# Mutating a minibinder against an AraC/XylS-type helix-turn-helix protein

The target is an HTH araC/xylS-type domain-containing protein from a candidate division KSB1 bacterium, possibly just one domain of it.

Target sequence: MPKQTAIAQAIGFLKANWLDGKSLKEIAHLHRVDAGNLVRAFRKQEGMTVKQFVDQKRKEHVLARLSDMKFLGYAIGAELGFANDLAFYRWVKRAFGVSFVELRARNSGDQKPGRSAKTIKE

Starting binder, 92 residues: MSKYSKDKKIRKVLEYLEKAKKEDGDAMGDFLIDKVLQSLKALENGEDLVEILIKGAKDENIKKKMKELAKMLKKLNIKEMKELRKILLEMI

The predicted pose of the binder on its target:
Amino acid sequence: MPKQTAIAQAIGFLKANWLDGKSLKEIAHLHRVDAGNLVRAFRKQEGMTVKQFVDQKRKEHVLARLSDMKFLGYAIGAELGFANDLAFYRWVKRAFGVSFVELRARNSGDQKPGRSAKTIKE
Amino acid sequence: MSKYSKDKKIRKVLEYLEKAKKEDGDAMGDFLIDKVLQSLKALENGEDLVEILIKGAKDENIKKKMKELAKMLKKLNIKEMKELRKILLEMI
């Protein structure tokens, strides 16, 4: 009873607090569960790794913020816990395949005359 | 860079952005272009350009670059601002 309940609570905590940046080992320690068991249980329940889950949530957060044209990239990066504003711009290019400026331009409907660009996956 | 515009003020902005990209990398270039584009859009809406450019930055190198850009952007009229925005969107 306590071990299954503790693992379920740890998964729920991880999903609700993904933005906090706590490591999987920290979460396992807080809930007094084995980290390996937590990893396996999370993957079984969610169908993806913890890293994949957090990365997906970050992408969703960026896309949601793009709908508000007044949010600057460094503000979004700060919300996601990036150490500095440039780290956010590097991550966006890796995660989406295009620069943050290009991503925002496509989401806002801004015209980009005469230039080909990769399709943004969302 | 000078081939994008005959306007000396616009060329100065573009050269500054290219210099910053060469000195501090692509992410700095992306950051500064993002800030300039947002500032130009805010100006179309009558918002304070300087405050928007400086807002949130604590890194001293970034602050210096943003202050220089603000000085350059303040010299542009509305027609020049629209031309600069168009050029920057073509570059990305």

The site spans the target's L72, Y74, D85 to R90 and S99 to R104, which the binder meets mainly through its second helix. All structures and binding effects here come from computation, not experiment. Each mutant alters the incumbent, the best binder so far, and is compared with it.

## L to H at position 37

Upon this mutation, the complex is predicted to form less readily. L37 only grazes target V101, and the histidine mutant cannot be placed reliably. So faint a contact does not explain the loss.

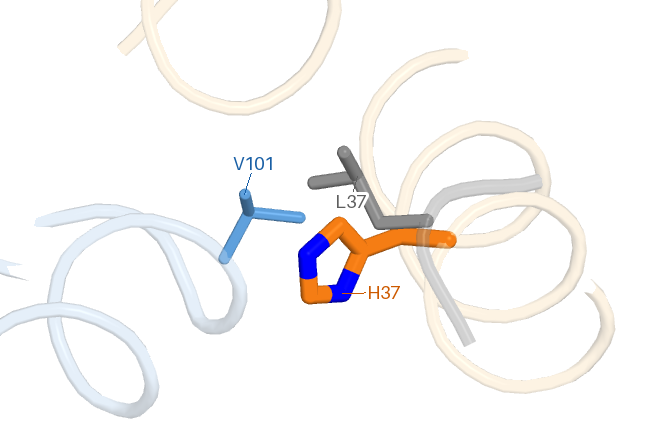
L to H at position 37 beside target V101, with the old side chain gray, the new one orange and target residues blue. Only one of the repeated predictions is pictured each time, with dashes for its possible hydrogen bonds; a bond that most other predictions lack is treated as absent in the text.

## F to T at position 31

Computationally, this mutant binds far less favorably than the incumbent. F31 rests against target D85, L86 and Y89, while the mutant has no dependable placement. Threonine's polar, β-branched side chain may suit this helical position poorly.

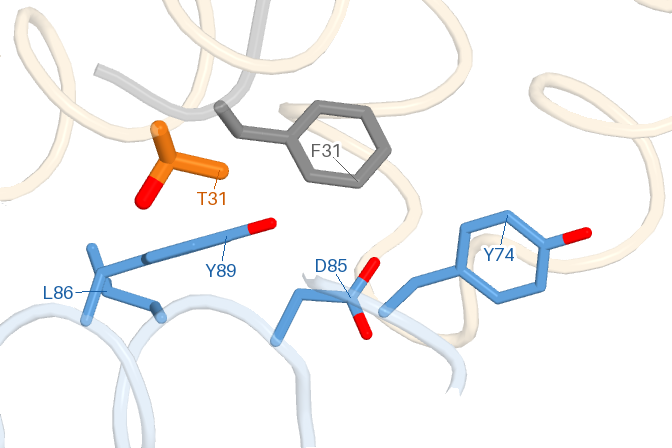
F to T at position 31, with target Y74, D85, L86 and Y89.

## Y to F at position 4, Q to R at 38, M to L at 72

In this mutant, predicted binding is far weaker. Of the original residues, only Q38 steadily touches the target, at L72. The mutant's placement is uncertain, and no single mutation can be blamed.

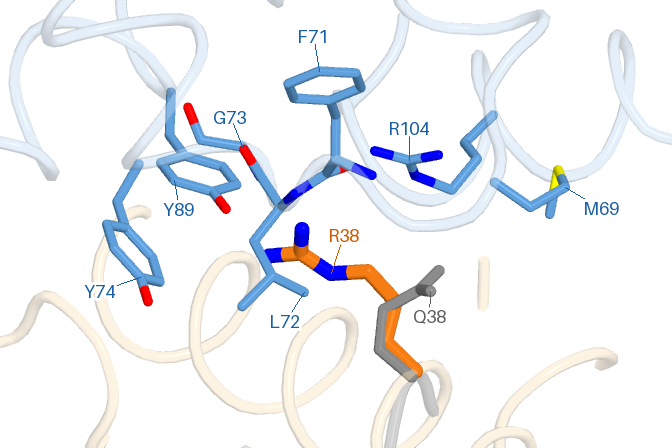
Q to R at position 38, laid onto the incumbent's pose, with target L72, Y74 and R104.

## I to K at position 33

With lysine here, the modelled complex forms about as readily. Both residues lean on target V101, lysine presumably through its hydrocarbon stem. Salt bridges to target R104 and D110 disappear as one to K93 appears.

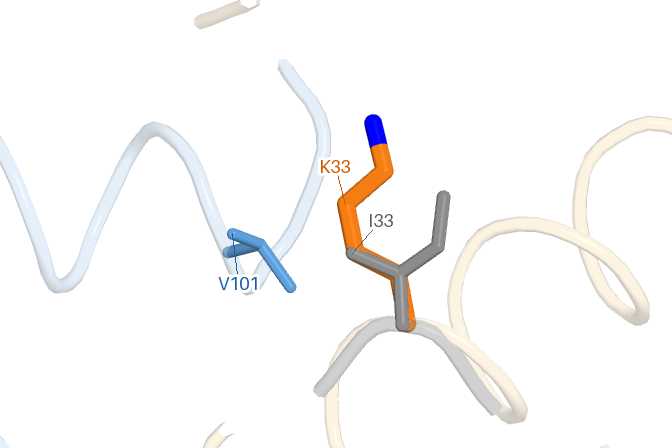
I to K at position 33, with target V101.

## K to F at position 35

The binder carrying F35 is computed to bind far more favorably and becomes the incumbent. K35 lies against target Y74, whereas phenylalanine settles on target L72, plausibly covering that hydrophobic side chain better than a charged residue could. Binder D34 also reaches target L72, and binder L53 and D59 gain backbone hydrogen bonds to target Y74 and D85, respectively.

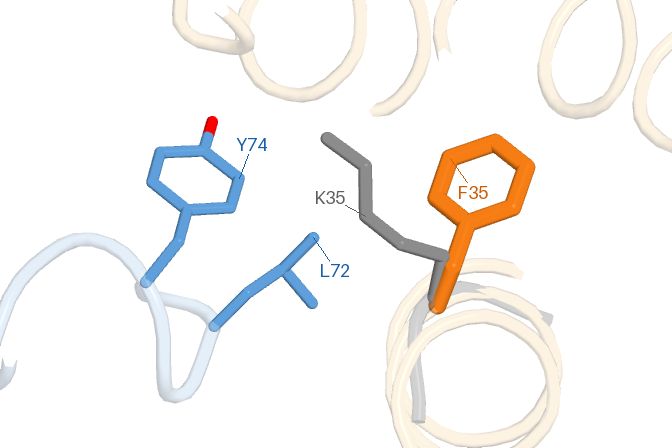
K to F at position 35, with target L72 and Y74.

## D to N at position 7, D to H at 24, E to K at 60

Predicted binding is about as strong as the incumbent's. None of these positions holds a lasting target contact before or after, which probably explains the tolerance.

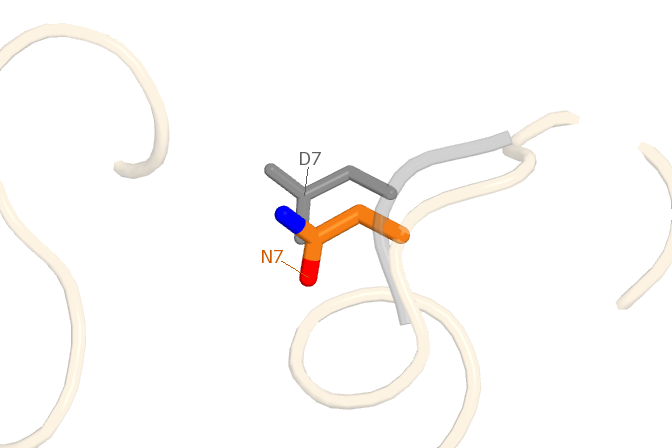
D to N at position 7, with no target residue close enough to draw.

## F to A at position 31

Upon this mutation, the complex is expected to form about as readily. The ring touches target Y74, D85, L86 and Y89, and alanine keeps only Y89. Binder A27 picks up target L86, while binder A57 and M66 meet target Y74, perhaps compensating. With F35 present, the ring seems dispensable, and alanine favors a helix more than threonine does.

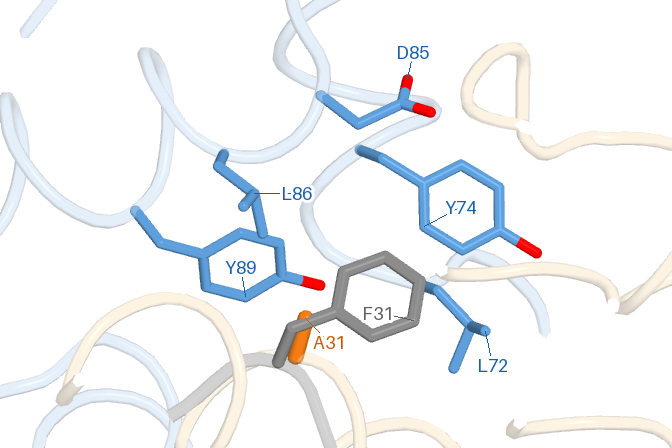
F to A at position 31, with target Y74, D85, L86 and Y89.

## L to I at position 49

Computationally, this mutant binds comparably to the incumbent. Either isomer merely brushes target K70 from a binder loop.

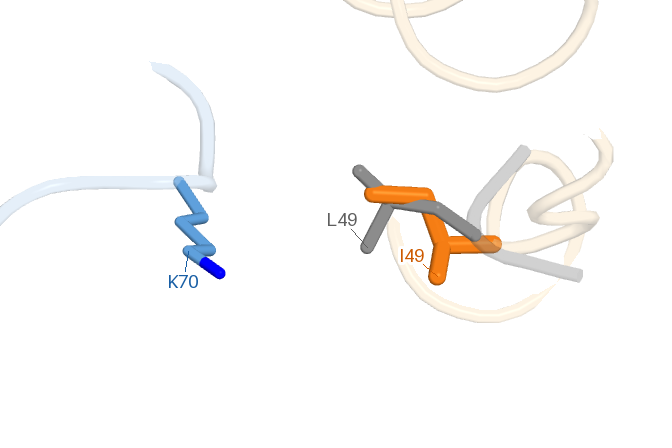
L to I at position 49, with target K70.

## F to L at position 31, D to L at 34, I to F at 52

Here, predicted binding is weaker. L31 retains only target Y89, and F52 meets target F71. Binder D34 hydrogen-bonds to target Y89 and the G73 backbone and forms a salt bridge with R104, none of which leucine can do. That loss is a likely cause, though the mutations are not separated.

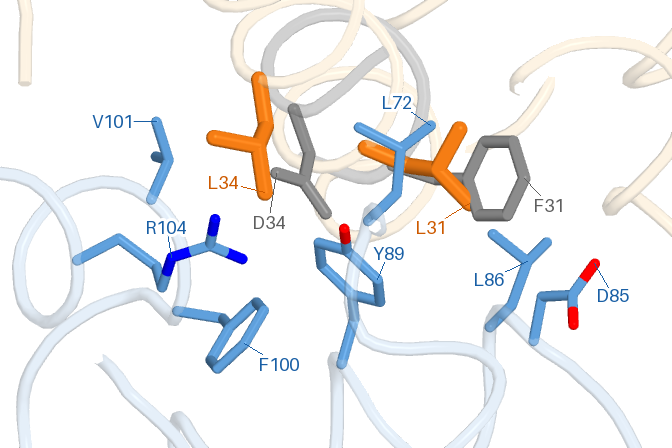
D to L at position 34 and F to L at 31, with target Y89, F100 and R104.

## D to N at position 26, A to P at 27, E to S at 90

With these mutations, the modelled complex forms about as readily. Proline keeps alanine's contact with target R90, and positions 26 and 90 give up only marginal contacts with target K93 and K112.

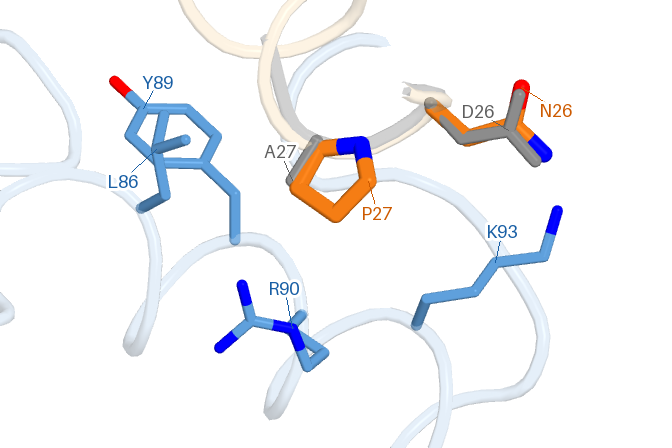
A to P at position 27 and D to N at 26, with target R90 and K93.

## F to A at position 31, I to Q at 52, L to Y at 53

This mutant is computed to bind more favorably and becomes the incumbent, carrying all these mutations forward. A31 keeps target Y89, and Q52 only skims target K70. Y53 preserves leucine's contact with target L72 and backbone hydrogen bond to Y74, adding contact with K70 and a hydrogen bond to the M69 backbone. Binder D26 also pairs with target K93.

Since A31 alone changes little, tyrosine's longer reach and hydroxyl are the likeliest explanation, although Y53 is never tested alone.

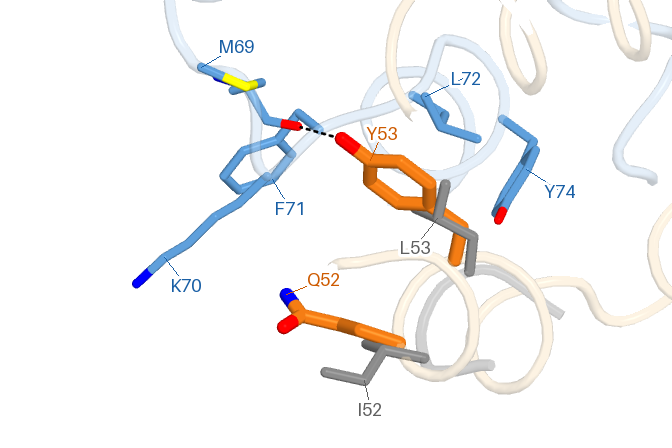
L to Y at position 53 and I to Q at 52, with target M69, K70, L72 and Y74.

## K to R at position 3, N to R at 45, E to D at 90

Predicted binding matches the incumbent's fairly closely. R45 leans more fully on target M69, while positions 3 and 90 lose faint contacts with the target's tail. Binder D26's salt bridge to target K93 disappears without evident net cost.

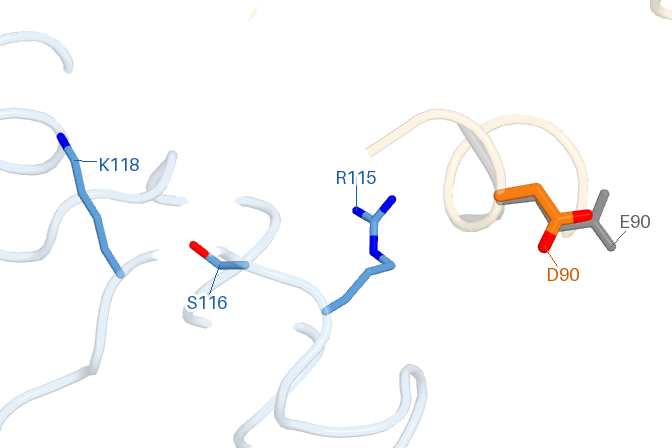
E to D at position 90, with target R115, S116 and K118.

## D to E at position 26, A to M at 31, Q to G at 38

Upon these mutations, the complex is predicted to form about as readily. E26 keeps the salt bridge to target K93, and M31 regains target Y74, D85 and L86. Glycine gives up most of Q38's contact with target L72 and R104, and binder D34 loses its salt bridge to R104. Gains and losses may cancel.

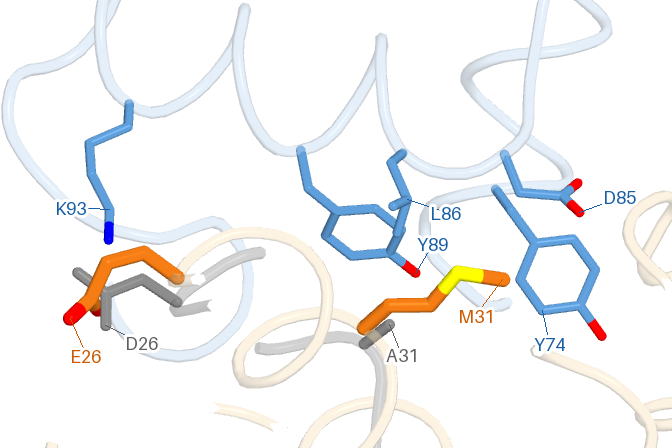
A to M at position 31 and D to E at 26, with target Y74, L86, Y89 and K93.

## D to T at position 34

Computationally, this mutant binds less favorably. Threonine touches target F100 and V101 but loses aspartate's bonds to G73, Y89 and R104. Because other mutants shed the R104 salt bridge with little net effect, the hydrogen bonds may matter more.

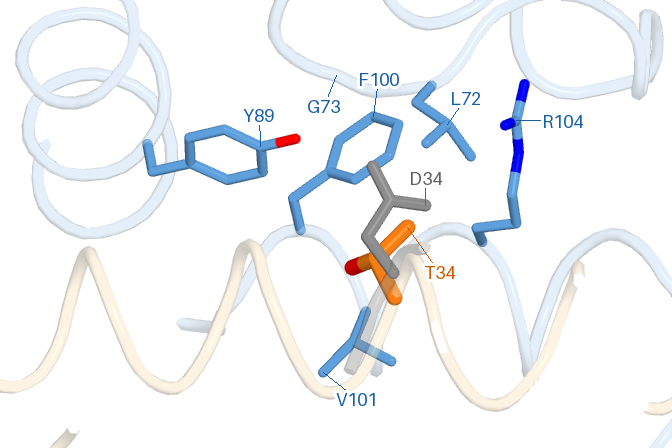
D to T at position 34, with target G73, Y89, F100 and R104.

## A to L at position 27, Q to H at 52, E to R at 90

In this mutant, predicted binding is about as strong. L27 adds target Y89 and K93 to alanine's contacts, H52 hydrogen-bonds to the target K70 backbone, and R90 makes no lasting contact. Binder D26 and M28 lose target K93 and L86, possibly offsetting the additions.

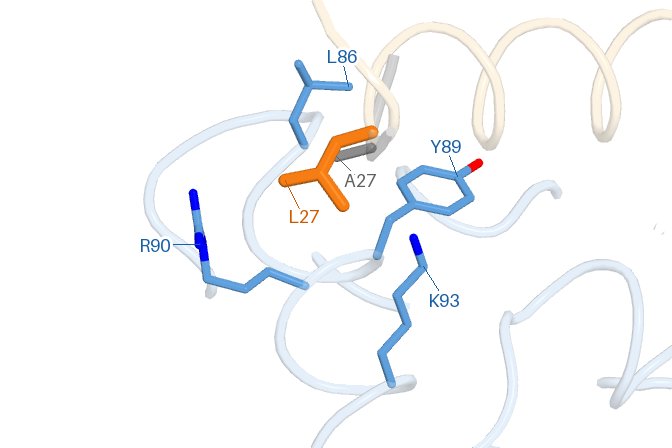
A to L at position 27, with target L86, Y89, R90 and K93.

## K to A at position 3, Q to F at 38, I to T at 54

With these mutations, the modelled complex forms less readily. F38 spreads across target M69 to L72 but leaves R104, while binder D34 loses target L72 and binder L49 loses target M69. The ring may crowd its neighbors. Positions 3 and 54 hardly engage the target, but T54 could unsettle the binder's fold, so the cause stays open.

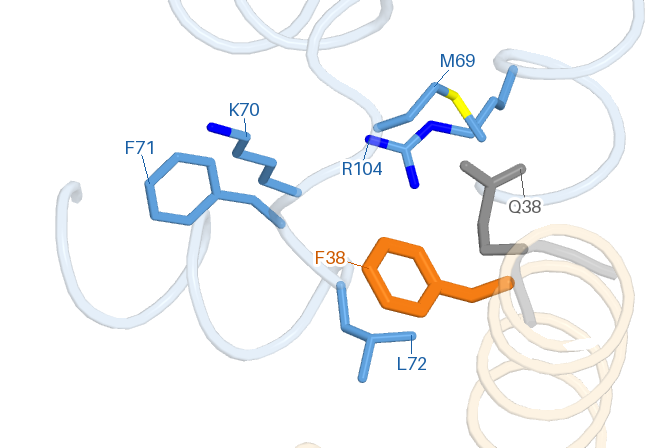
Q to F at position 38, with target M69 to L72 and R104.

## D to P at position 34

The binder carrying P34 is computed to bind far less favorably. It shifts on the target, and proline touches only target V101. Besides losing all of aspartate's polar bonds, proline lacks a backbone NH and probably distorts the helix.

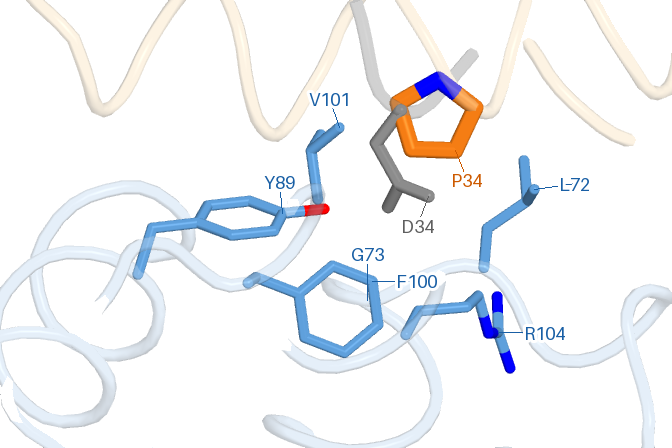
D to P at position 34, with target G73, Y89, V101 and R104.

## A to Y at position 27, D to L at 30, M to G at 91

Predicted binding is about as strong as the incumbent's. Y27 keeps target R90 and trades L86 for Y89. L30 touches target S99, giving up aspartate's Y89 contact and K93 salt bridge, and G91 loses a glancing contact with target S116. Binder K41 gains a salt bridge to target D110, perhaps compensating.

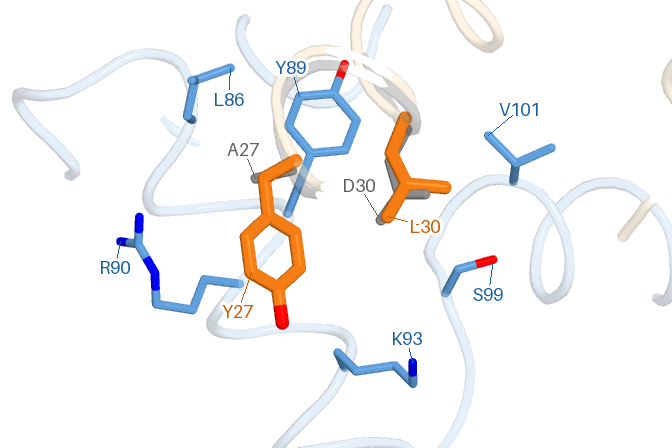
A to Y at position 27 and D to L at 30, with target Y89, R90, K93 and S99.

## The final design

The best design carries K to F at position 35, F to A at 31, I to Q at 52 and L to Y at 53. Its interface is confidently modelled, and it is predicted to bind far better than the start.

Final sequence: MSKYSKDKKIRKVLEYLEKAKKEDGDAMGDALIDFVLQSLKALENGEDLVEQYIKGAKDENIKKKMKELAKMLKKLNIKEMKELRKILLEMI

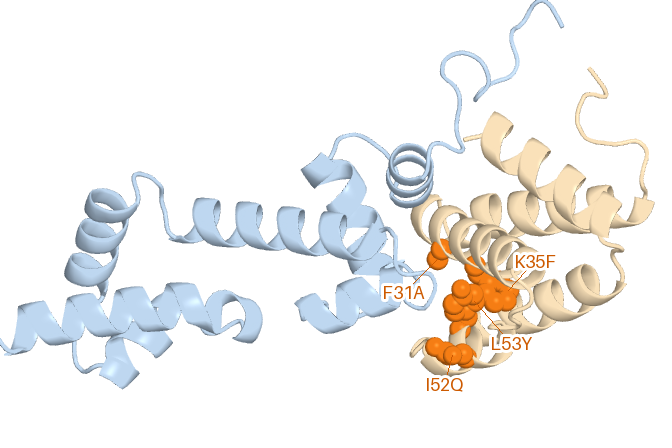
The whole final complex, target pale blue and binder pale orange, with side chains that differ from the start as orange spheres.

## What this target wants

The predictions favor an interface carried by binder positions 34, 35 and probably 53. Position 34 suits aspartate, which hydrogen-bonds to target Y89 and the G73 backbone beside R104. Position 35 suits phenylalanine against target L72, and 53 appears to suit tyrosine along the target's M69 to Y74 stretch.

With F35 present, position 31 accepts alanine, phenylalanine or, in combination, methionine against target Y89. Positions 26, 27, 30 and 90 seem permissive, and salt bridges to target K93 look optional.

The predictions argue against replacing D34, especially with proline, and against T31 and H37, both tried only in the starting design. Arginine or phenylalanine at 38 also merits caution, though each is tested only alongside other mutations.